Designing a minibinder against the toxin YoeB

The binder covers a surface of YoeB, a toxin from Bacteroidota, made of a lysine-rich loop, strands bearing hydrophobic and basic side chains, and the loops and short helix near the C-terminus.

Target sequence: MAKQIVWSARAHTDRKHILEYWANRNRSKTYSRKLNRLFNEAVQLVAIHPKIGKKTSKEHTRIKIVRDYFVIYEETESEIHILTIWNSHQDPENLEWEF

Starting binder, 94 residues: GDEETRETTLRLIRIYKANKGTLSYEELERIFRRILRVFFRREGVPRSRVERIIRFFFNFVRFLFGDDEKGEAIEYPEDLLERLAIRTLSHLIR

Backbone model:
Amino acid sequence: MAKQIVWSARAHTDRKHILEYWANRNRSKTYSRKLNRLFNEAVQLVAIHPKIGKKTSKEHTRIKIVRDYFVIYEETESEIHILTIWNSHQDPENLEWEF
Amino acid sequence: GDEETRETTLRLIRIYKANKGTLSYEELERIFRRILRVFFRREGVPRSRVERIIRFFFNFVRFLFGDDEKGEAIEYPEDLLERLAIRTLSHLIR
Repeated sequence: MAKQIVWSARAHTDRKHILEYWANRNRSKTYSRKLNRLFNEAVQLVAIHPKIGKKTSKEHTRIKIVRDYFVIYEETESEIHILTIWNSHQDPENLEWEF
Repeated sequence: GDEETRETTLRLIRIYKANKGTLSYEELERIFRRILRVFFRREGVPRSRVERIIRFFFNFVRFLFGDDEKGEAIEYPEDLLERLAIRTLSHLIR
């Protein structure tokens, strides 16, 4: 059965920021809409197959890679919590995550 | 430059993959540190940043090429993982 998806406030903000970045950079929403669809598909797949993401150093935390983005999520018994979306171009000195 | 960054990244990946079954993570990180200290110095990275970004990049490579549950985890194309590592090292020198 698919687990319930819960977006953290941080992850919601990350997603919005990423999509706005591409819409502004391209002066078009075409890629933003495609990327948004890819995030939705990735999260839906994780809901069905929670162990599909790569393991991290933190217990119960995994990462699904979507293009240049890392969707960081935590599995509980009944839920998948989307914790943040990380971009390899972000400054790692400000990253709270340890892989 | 870009070519040196690519070459250094691919060399480090090759070293990691060849030795992860026989060397400890501490030993592998020491090898990464030796190579990356030279690279970052040549690229002009401030000394105050060097040790943190070495640890970060080692852990990033370890994550990208680490073991996962067989049969459930997605297998990403190696060229994708290599490109991500190259982009990340390129970012760390800026």

Every structure here, and every gain, loss or tie, is computed rather than measured. Each mutant is made from and compared with the parent, the best design so far. Mutations always refer to the binder.

1. H91L replaces a helix 4 histidine that rests against target His89 and Gln90 and hydrogen-bonds to the His89 backbone. If tested, this mutant should come out ahead of the parent. The leucine gives up the hydrogen bond and lies against target His89 and Pro92, whose rings probably suit a nonpolar neighbor. H91L is carried forward.

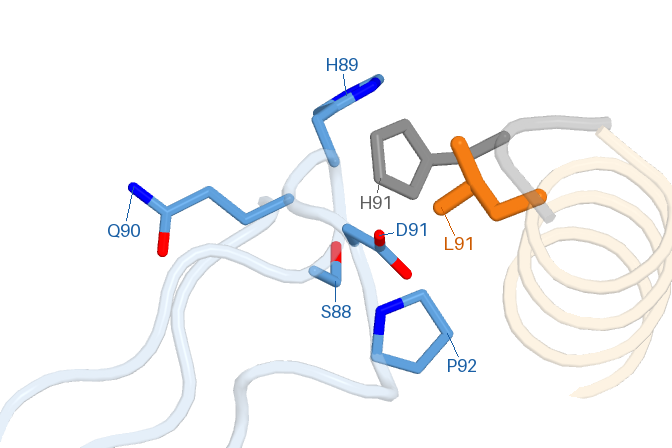
H91L beside target residues Ser88 to Pro92, with the old side chain gray, the new one orange and target residues blue. Dashes in these pictures mark polar contacts in a single prediction; some don't hold up in repeat predictions, and the text doesn't count them.

2. F56K+E69D+E72D alters Phe56 in helix 3, which touches target Pro92, Leu95 and Phe99, and two loop glutamates beside target Lys51, of which Glu69 also pairs with Lys55 and Arg62. Predicted affinity goes down. The aspartates keep the salt bridges, but Lys56 meets only target Glu93. Lost hydrophobic packing is a plausible cause, though it is not isolated.

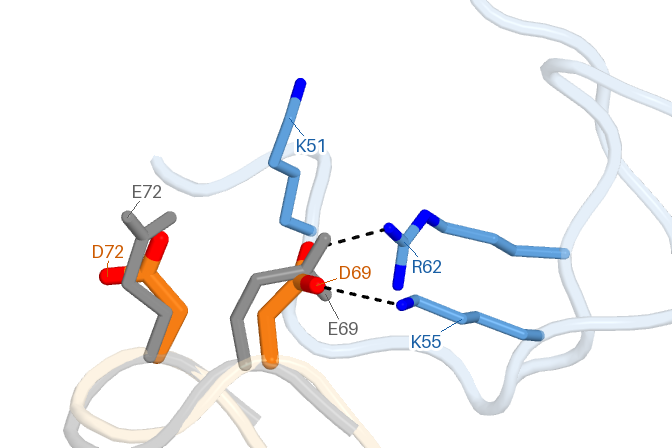
E69D and E72D with target Lys51, Lys55 and Arg62.

3. I53L+N59F changes helix 3, where Ile53 leans on target Glu93 and Asn59 grazes target Phe99. With both in place, the binder is expected to bind far worse. No reliable bound arrangement emerges, so contacts cannot explain the loss.

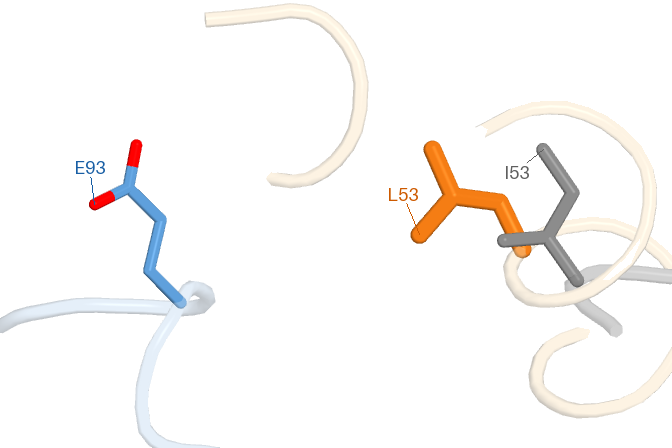
I53L with target Glu93.

4. I74S+E82R replaces loop residue Ile74, which lies against target Ile52 and pairs with it backbone to backbone, and Glu82 in helix 4, which has no lasting contact. Modelled binding comes out far weaker. Ser74 only brushes target Lys54, and binder Asp68 loses its bonds to target Lys54 and Lys55, although binder Glu75 gains a salt bridge to target Lys64. The loop seems to slip out of position.

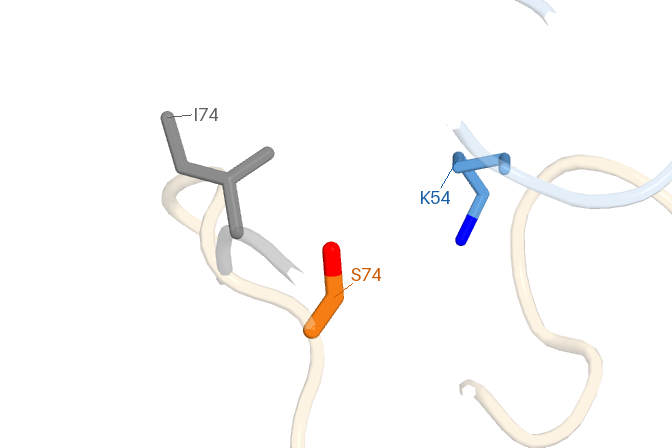
I74S near target Lys54, with the old binder laid onto the new pose.

5. F56M+R87I removes the Phe56 ring from target Pro92, Leu95 and Phe99, and replaces Arg87 in helix 4, which forms a salt bridge with target Asp68 and hydrogen bonds with Ser88 and His89. Through these changes, computed affinity falls steeply. The mutant cannot be placed with confidence, leaving the cause unresolved.

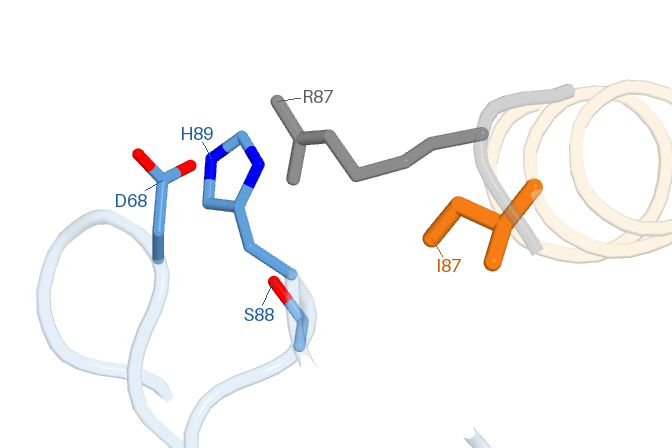
R87I with target Asp68, Ser88 and His89, the mutant laid onto the parent's pose.

6. K70D+T88F changes a loop lysine with no steady partner and a helix 4 threonine that just reaches target Pro92. Compared with the parent, it produces tighter predicted binding. Asp70 forms salt bridges with target Lys55 and Arg62, while Phe88 settles against target Trp86, Pro92 and Phe99, the last two no longer touched by binder Phe56. Charge matching, hydrophobic burial or both may help. Both mutations are kept.

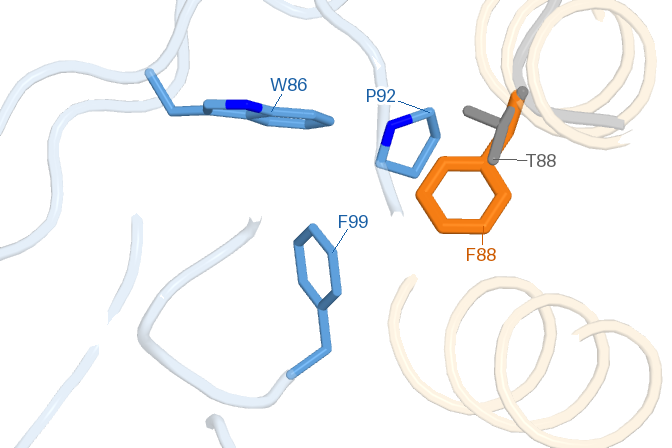
T88F with target Trp86, Pro92 and Phe99.

7. R49K+E72K+L80F alters Arg49 in helix 3, paired with target Glu93; Glu72, beside target Lys51; and Leu80 in helix 4, without a stable contact. This mutant should finish far behind the parent. Both lysines keep the old contacts and Phe80 reaches target Ile65, but binder Asp70 loses its bridge to target Lys55. A positive charge at 72 may be unwelcome beside this basic loop.

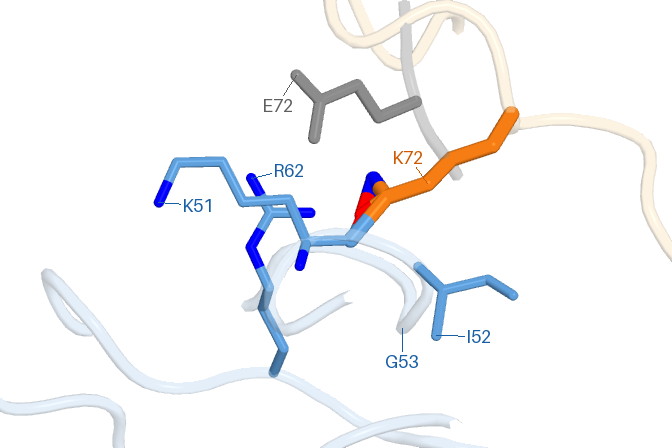
E72K with target Lys51, Ile52, Gly53 and Arg62.

8. F60I replaces a helix 3 ring that sits against target Phe70 and Phe99. Predicted affinity drops sharply. Isoleucine touches target Pro92 and Phe99 but misses Phe70, and the binder's loop rearranges, losing its backbone bond to target Ile52. The larger, flat ring probably helps seat the whole interface.

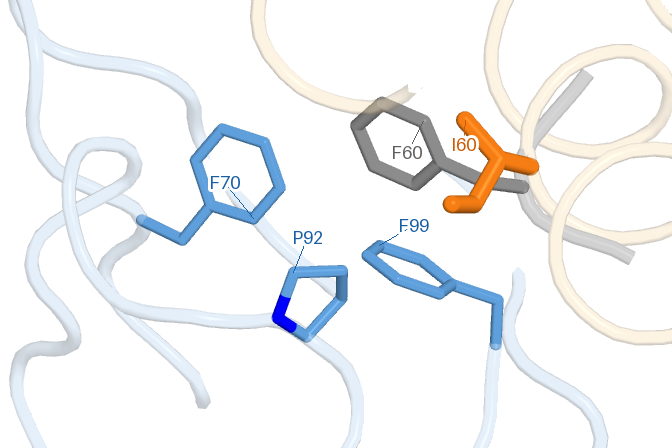
F60I with target Phe70, Pro92 and Phe99.

9. Y25D+F56Y+I74E changes Tyr25 in helix 2, with no regular contact; Phe56, now against target Glu93; and Ile74, paired with target Ile52. With these in place, the binder is predicted to bind better. Glu74 keeps the backbone bond and packing while adding a salt bridge to target Lys64; contacts at 25 and 56 are unchanged. The bridge is a reasonable explanation, but no mutant isolates it. All three join the parent.

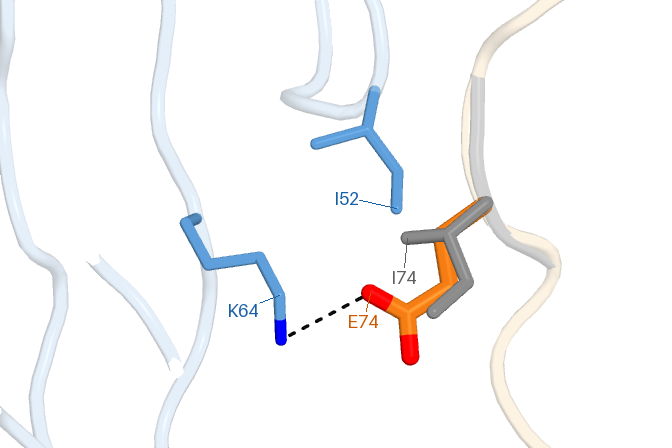
I74E with target Ile52 and Lys64.

10. E72S+E74D+R87V shortens the side chains facing, respectively, target Lys51; Ile52 and Lys64; and Asp68, Ser88 and His89. Computed binding comes out weaker. Ser72 hydrogen-bonds to the target Lys51 backbone and Asp74 retains its partners, but Val87 merely touches target His89. Losing the arginine's polar network is the likeliest cost.

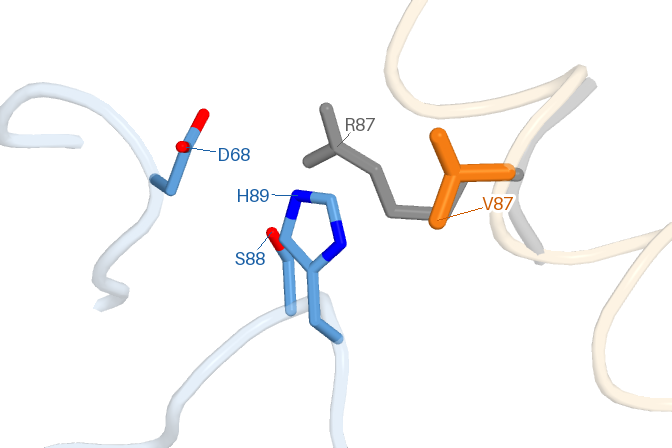
R87V with target Asp68, Ser88 and His89.

11. D70L removes the loop carboxylate that pairs with target Lys55 and Arg62. Through this change, predicted affinity holds about steady, and the parent stays. Leucine rests on target Lys51 instead. Either that packing compensates or the bridges add little, hinting that Phe88 mattered more in mutant 6.

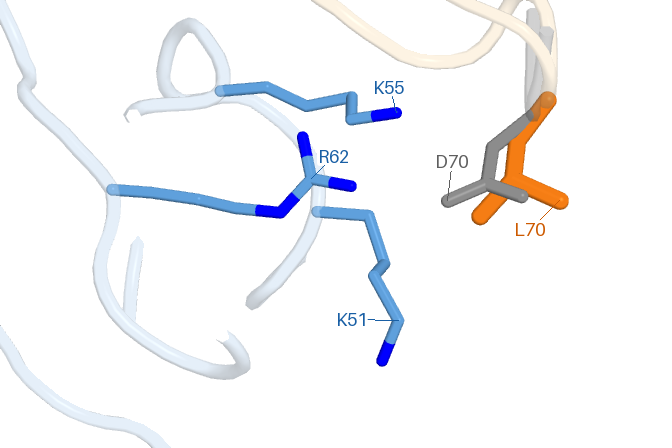
D70L with target Lys51, Lys55 and Arg62.

12. R87L+F88L replaces the arginine bonded to target Asp68, Ser88 and His89 and the ring covering target Trp86, Pro92 and Phe99. Against the parent, it produces much looser modelled binding. Leu87 retains only packing with target His89, and Leu88 scarcely reaches the surface. Helix 4 apparently loses both polar and hydrophobic support.

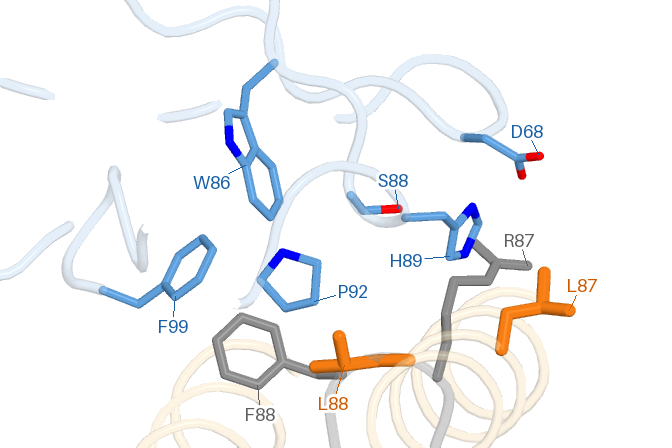
R87L+F88L with target Asp68, Trp86, Ser88, His89, Pro92 and Phe99.

13. F63E changes a helix 3 ring that contacts target Lys54, Lys55, Thr56, Ile63, Phe70 and Phe99. If tested, it should trail the parent by a wide margin. No dependable complex is obtained, so we can only infer that a carboxylate is costly in this partly hydrophobic site, despite the nearby lysines.

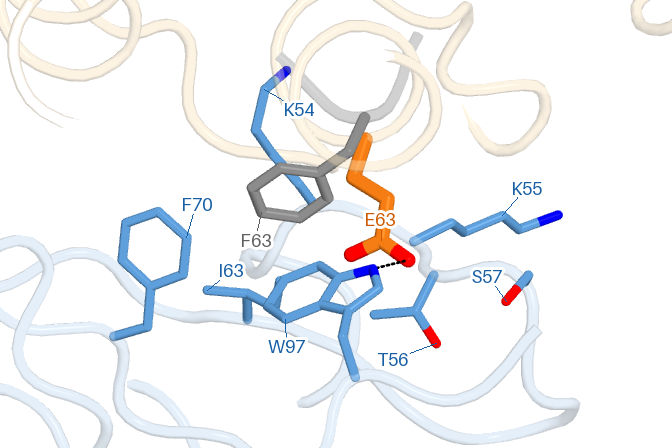
F63E with target residues including Lys54, Lys55, Ile63 and Phe70.

14. E69D shortens a loop glutamate that by now only skims target Lys55. Predicted affinity stays about the same, and the mutation is not kept. Aspartate makes the same glancing contact, suggesting that length matters little here.

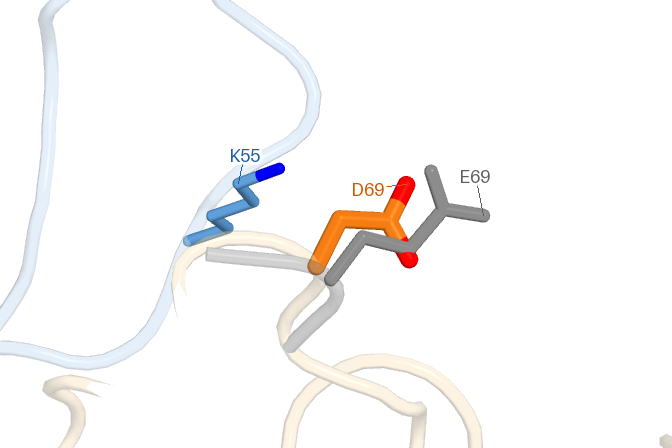
E69D with target Lys55.

15. I53A+N59E+R62K alters helix 3, where Ile53 meets target Glu93, Asn59 grazes target Phe99, and binder Arg62 brushes target Ser57 and Phe99. The resulting binder is expected to bind much worse. Ala53 and Lys62 hold no steady contact, Glu59 remains marginal, and binder Arg49 loses its bridge to target Glu93. A loosened grip around Glu93 may contribute, but the mutations cannot be separated.

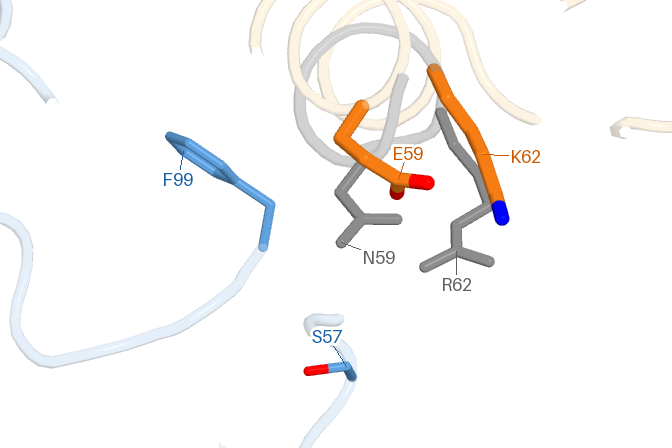
N59E and R62K with target Ser57 and Phe99.

16. I53F enlarges the side chain lying against target Glu93. Modelled binding comes out about equal to that of the parent, which is retained. The ring touches the same residue, so its extra bulk seems to find no use.

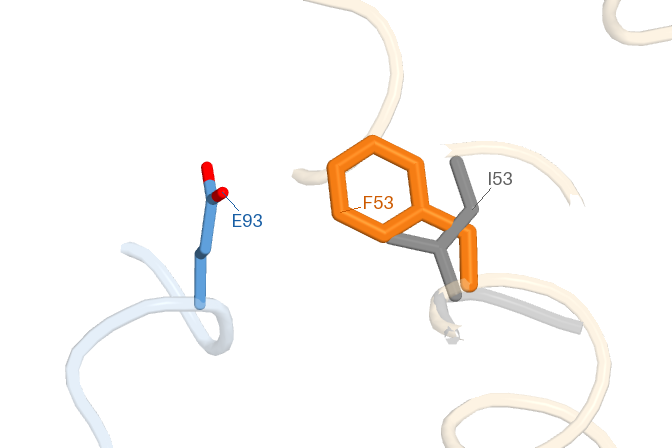
I53F with target Glu93.

17. L91S replaces the leucine resting on target His89 and Pro92. Compared with the parent, it produces far looser predicted binding. Serine keeps only His89, while binder Arg87 loses target Ser88 and binder Phe88 loses target Phe99. Neither histidine nor serine packs against Pro92, so leucine probably steadies helix 4 through that contact.

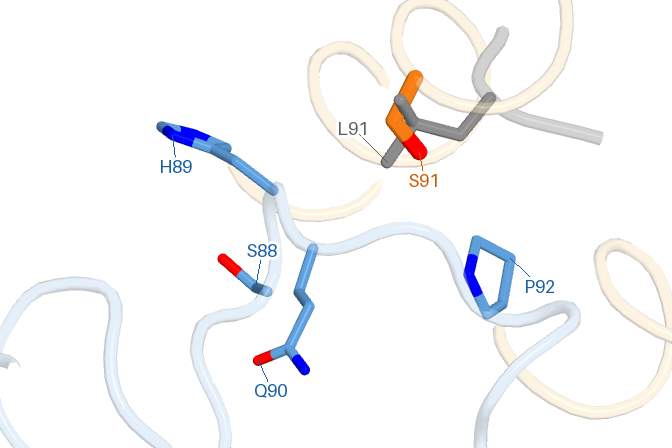
L91S with target Ser88, His89, Gln90 and Pro92.

The best design of the series is mutant 9, which differs from the start by Y25D+F56Y+K70D+I74E+T88F+H91L. Its predicted binding is far better than the start's, and its interface is modelled with confidence.

Final sequence: GDEETRETTLRLIRIYKANKGTLSDEELERIFRRILRVFFRREGVPRSRVERIIRYFFNFVRFLFGDDEDGEAEEYPEDLLERLAIRFLSLLIR

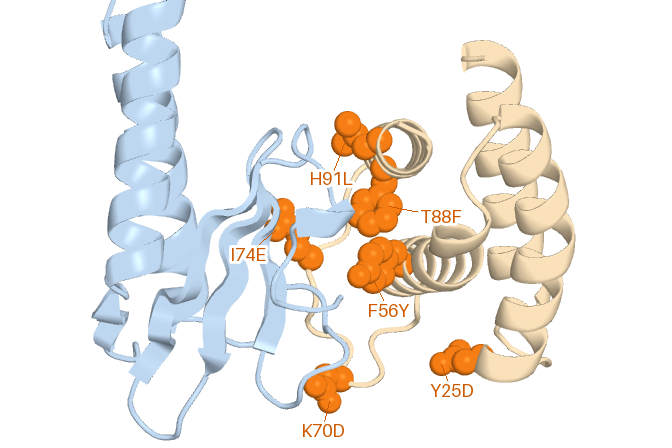
The final complex, with the target pale blue, the binder pale orange and side chains that differ from the start as orange spheres.

What does this target want? The predictions favor an aromatic center: binder Phe60 and Phe63 over target Phe70 and Phe99, and binder Phe88 over target Trp86, Pro92 and Phe99. Beside it, binder Leu91 supplies nonpolar bulk against target His89 and Pro92. Single mutations support the choices at 60, 63 and 91, whereas 88 changes only in combinations.

Around that center, the predictions favor complementary charges: binder Arg87 toward target Asp68, binder Arg49 and Arg52 toward target Glu93, and an acidic binder loop whose Glu74 pairs with target Lys64 and the Ile52 backbone. This evidence is less direct, resting on modelled contacts and combined mutations. Binder positions 53, 69 and 70 tolerate at least some substitution.

The predictions argue against shrinking or charging the central rings and against a small polar residue at 91. More tentatively, they disfavor an aliphatic residue at 87, a positive charge facing the target's lysine-rich loop, and changes that break the backbone pairing at 74.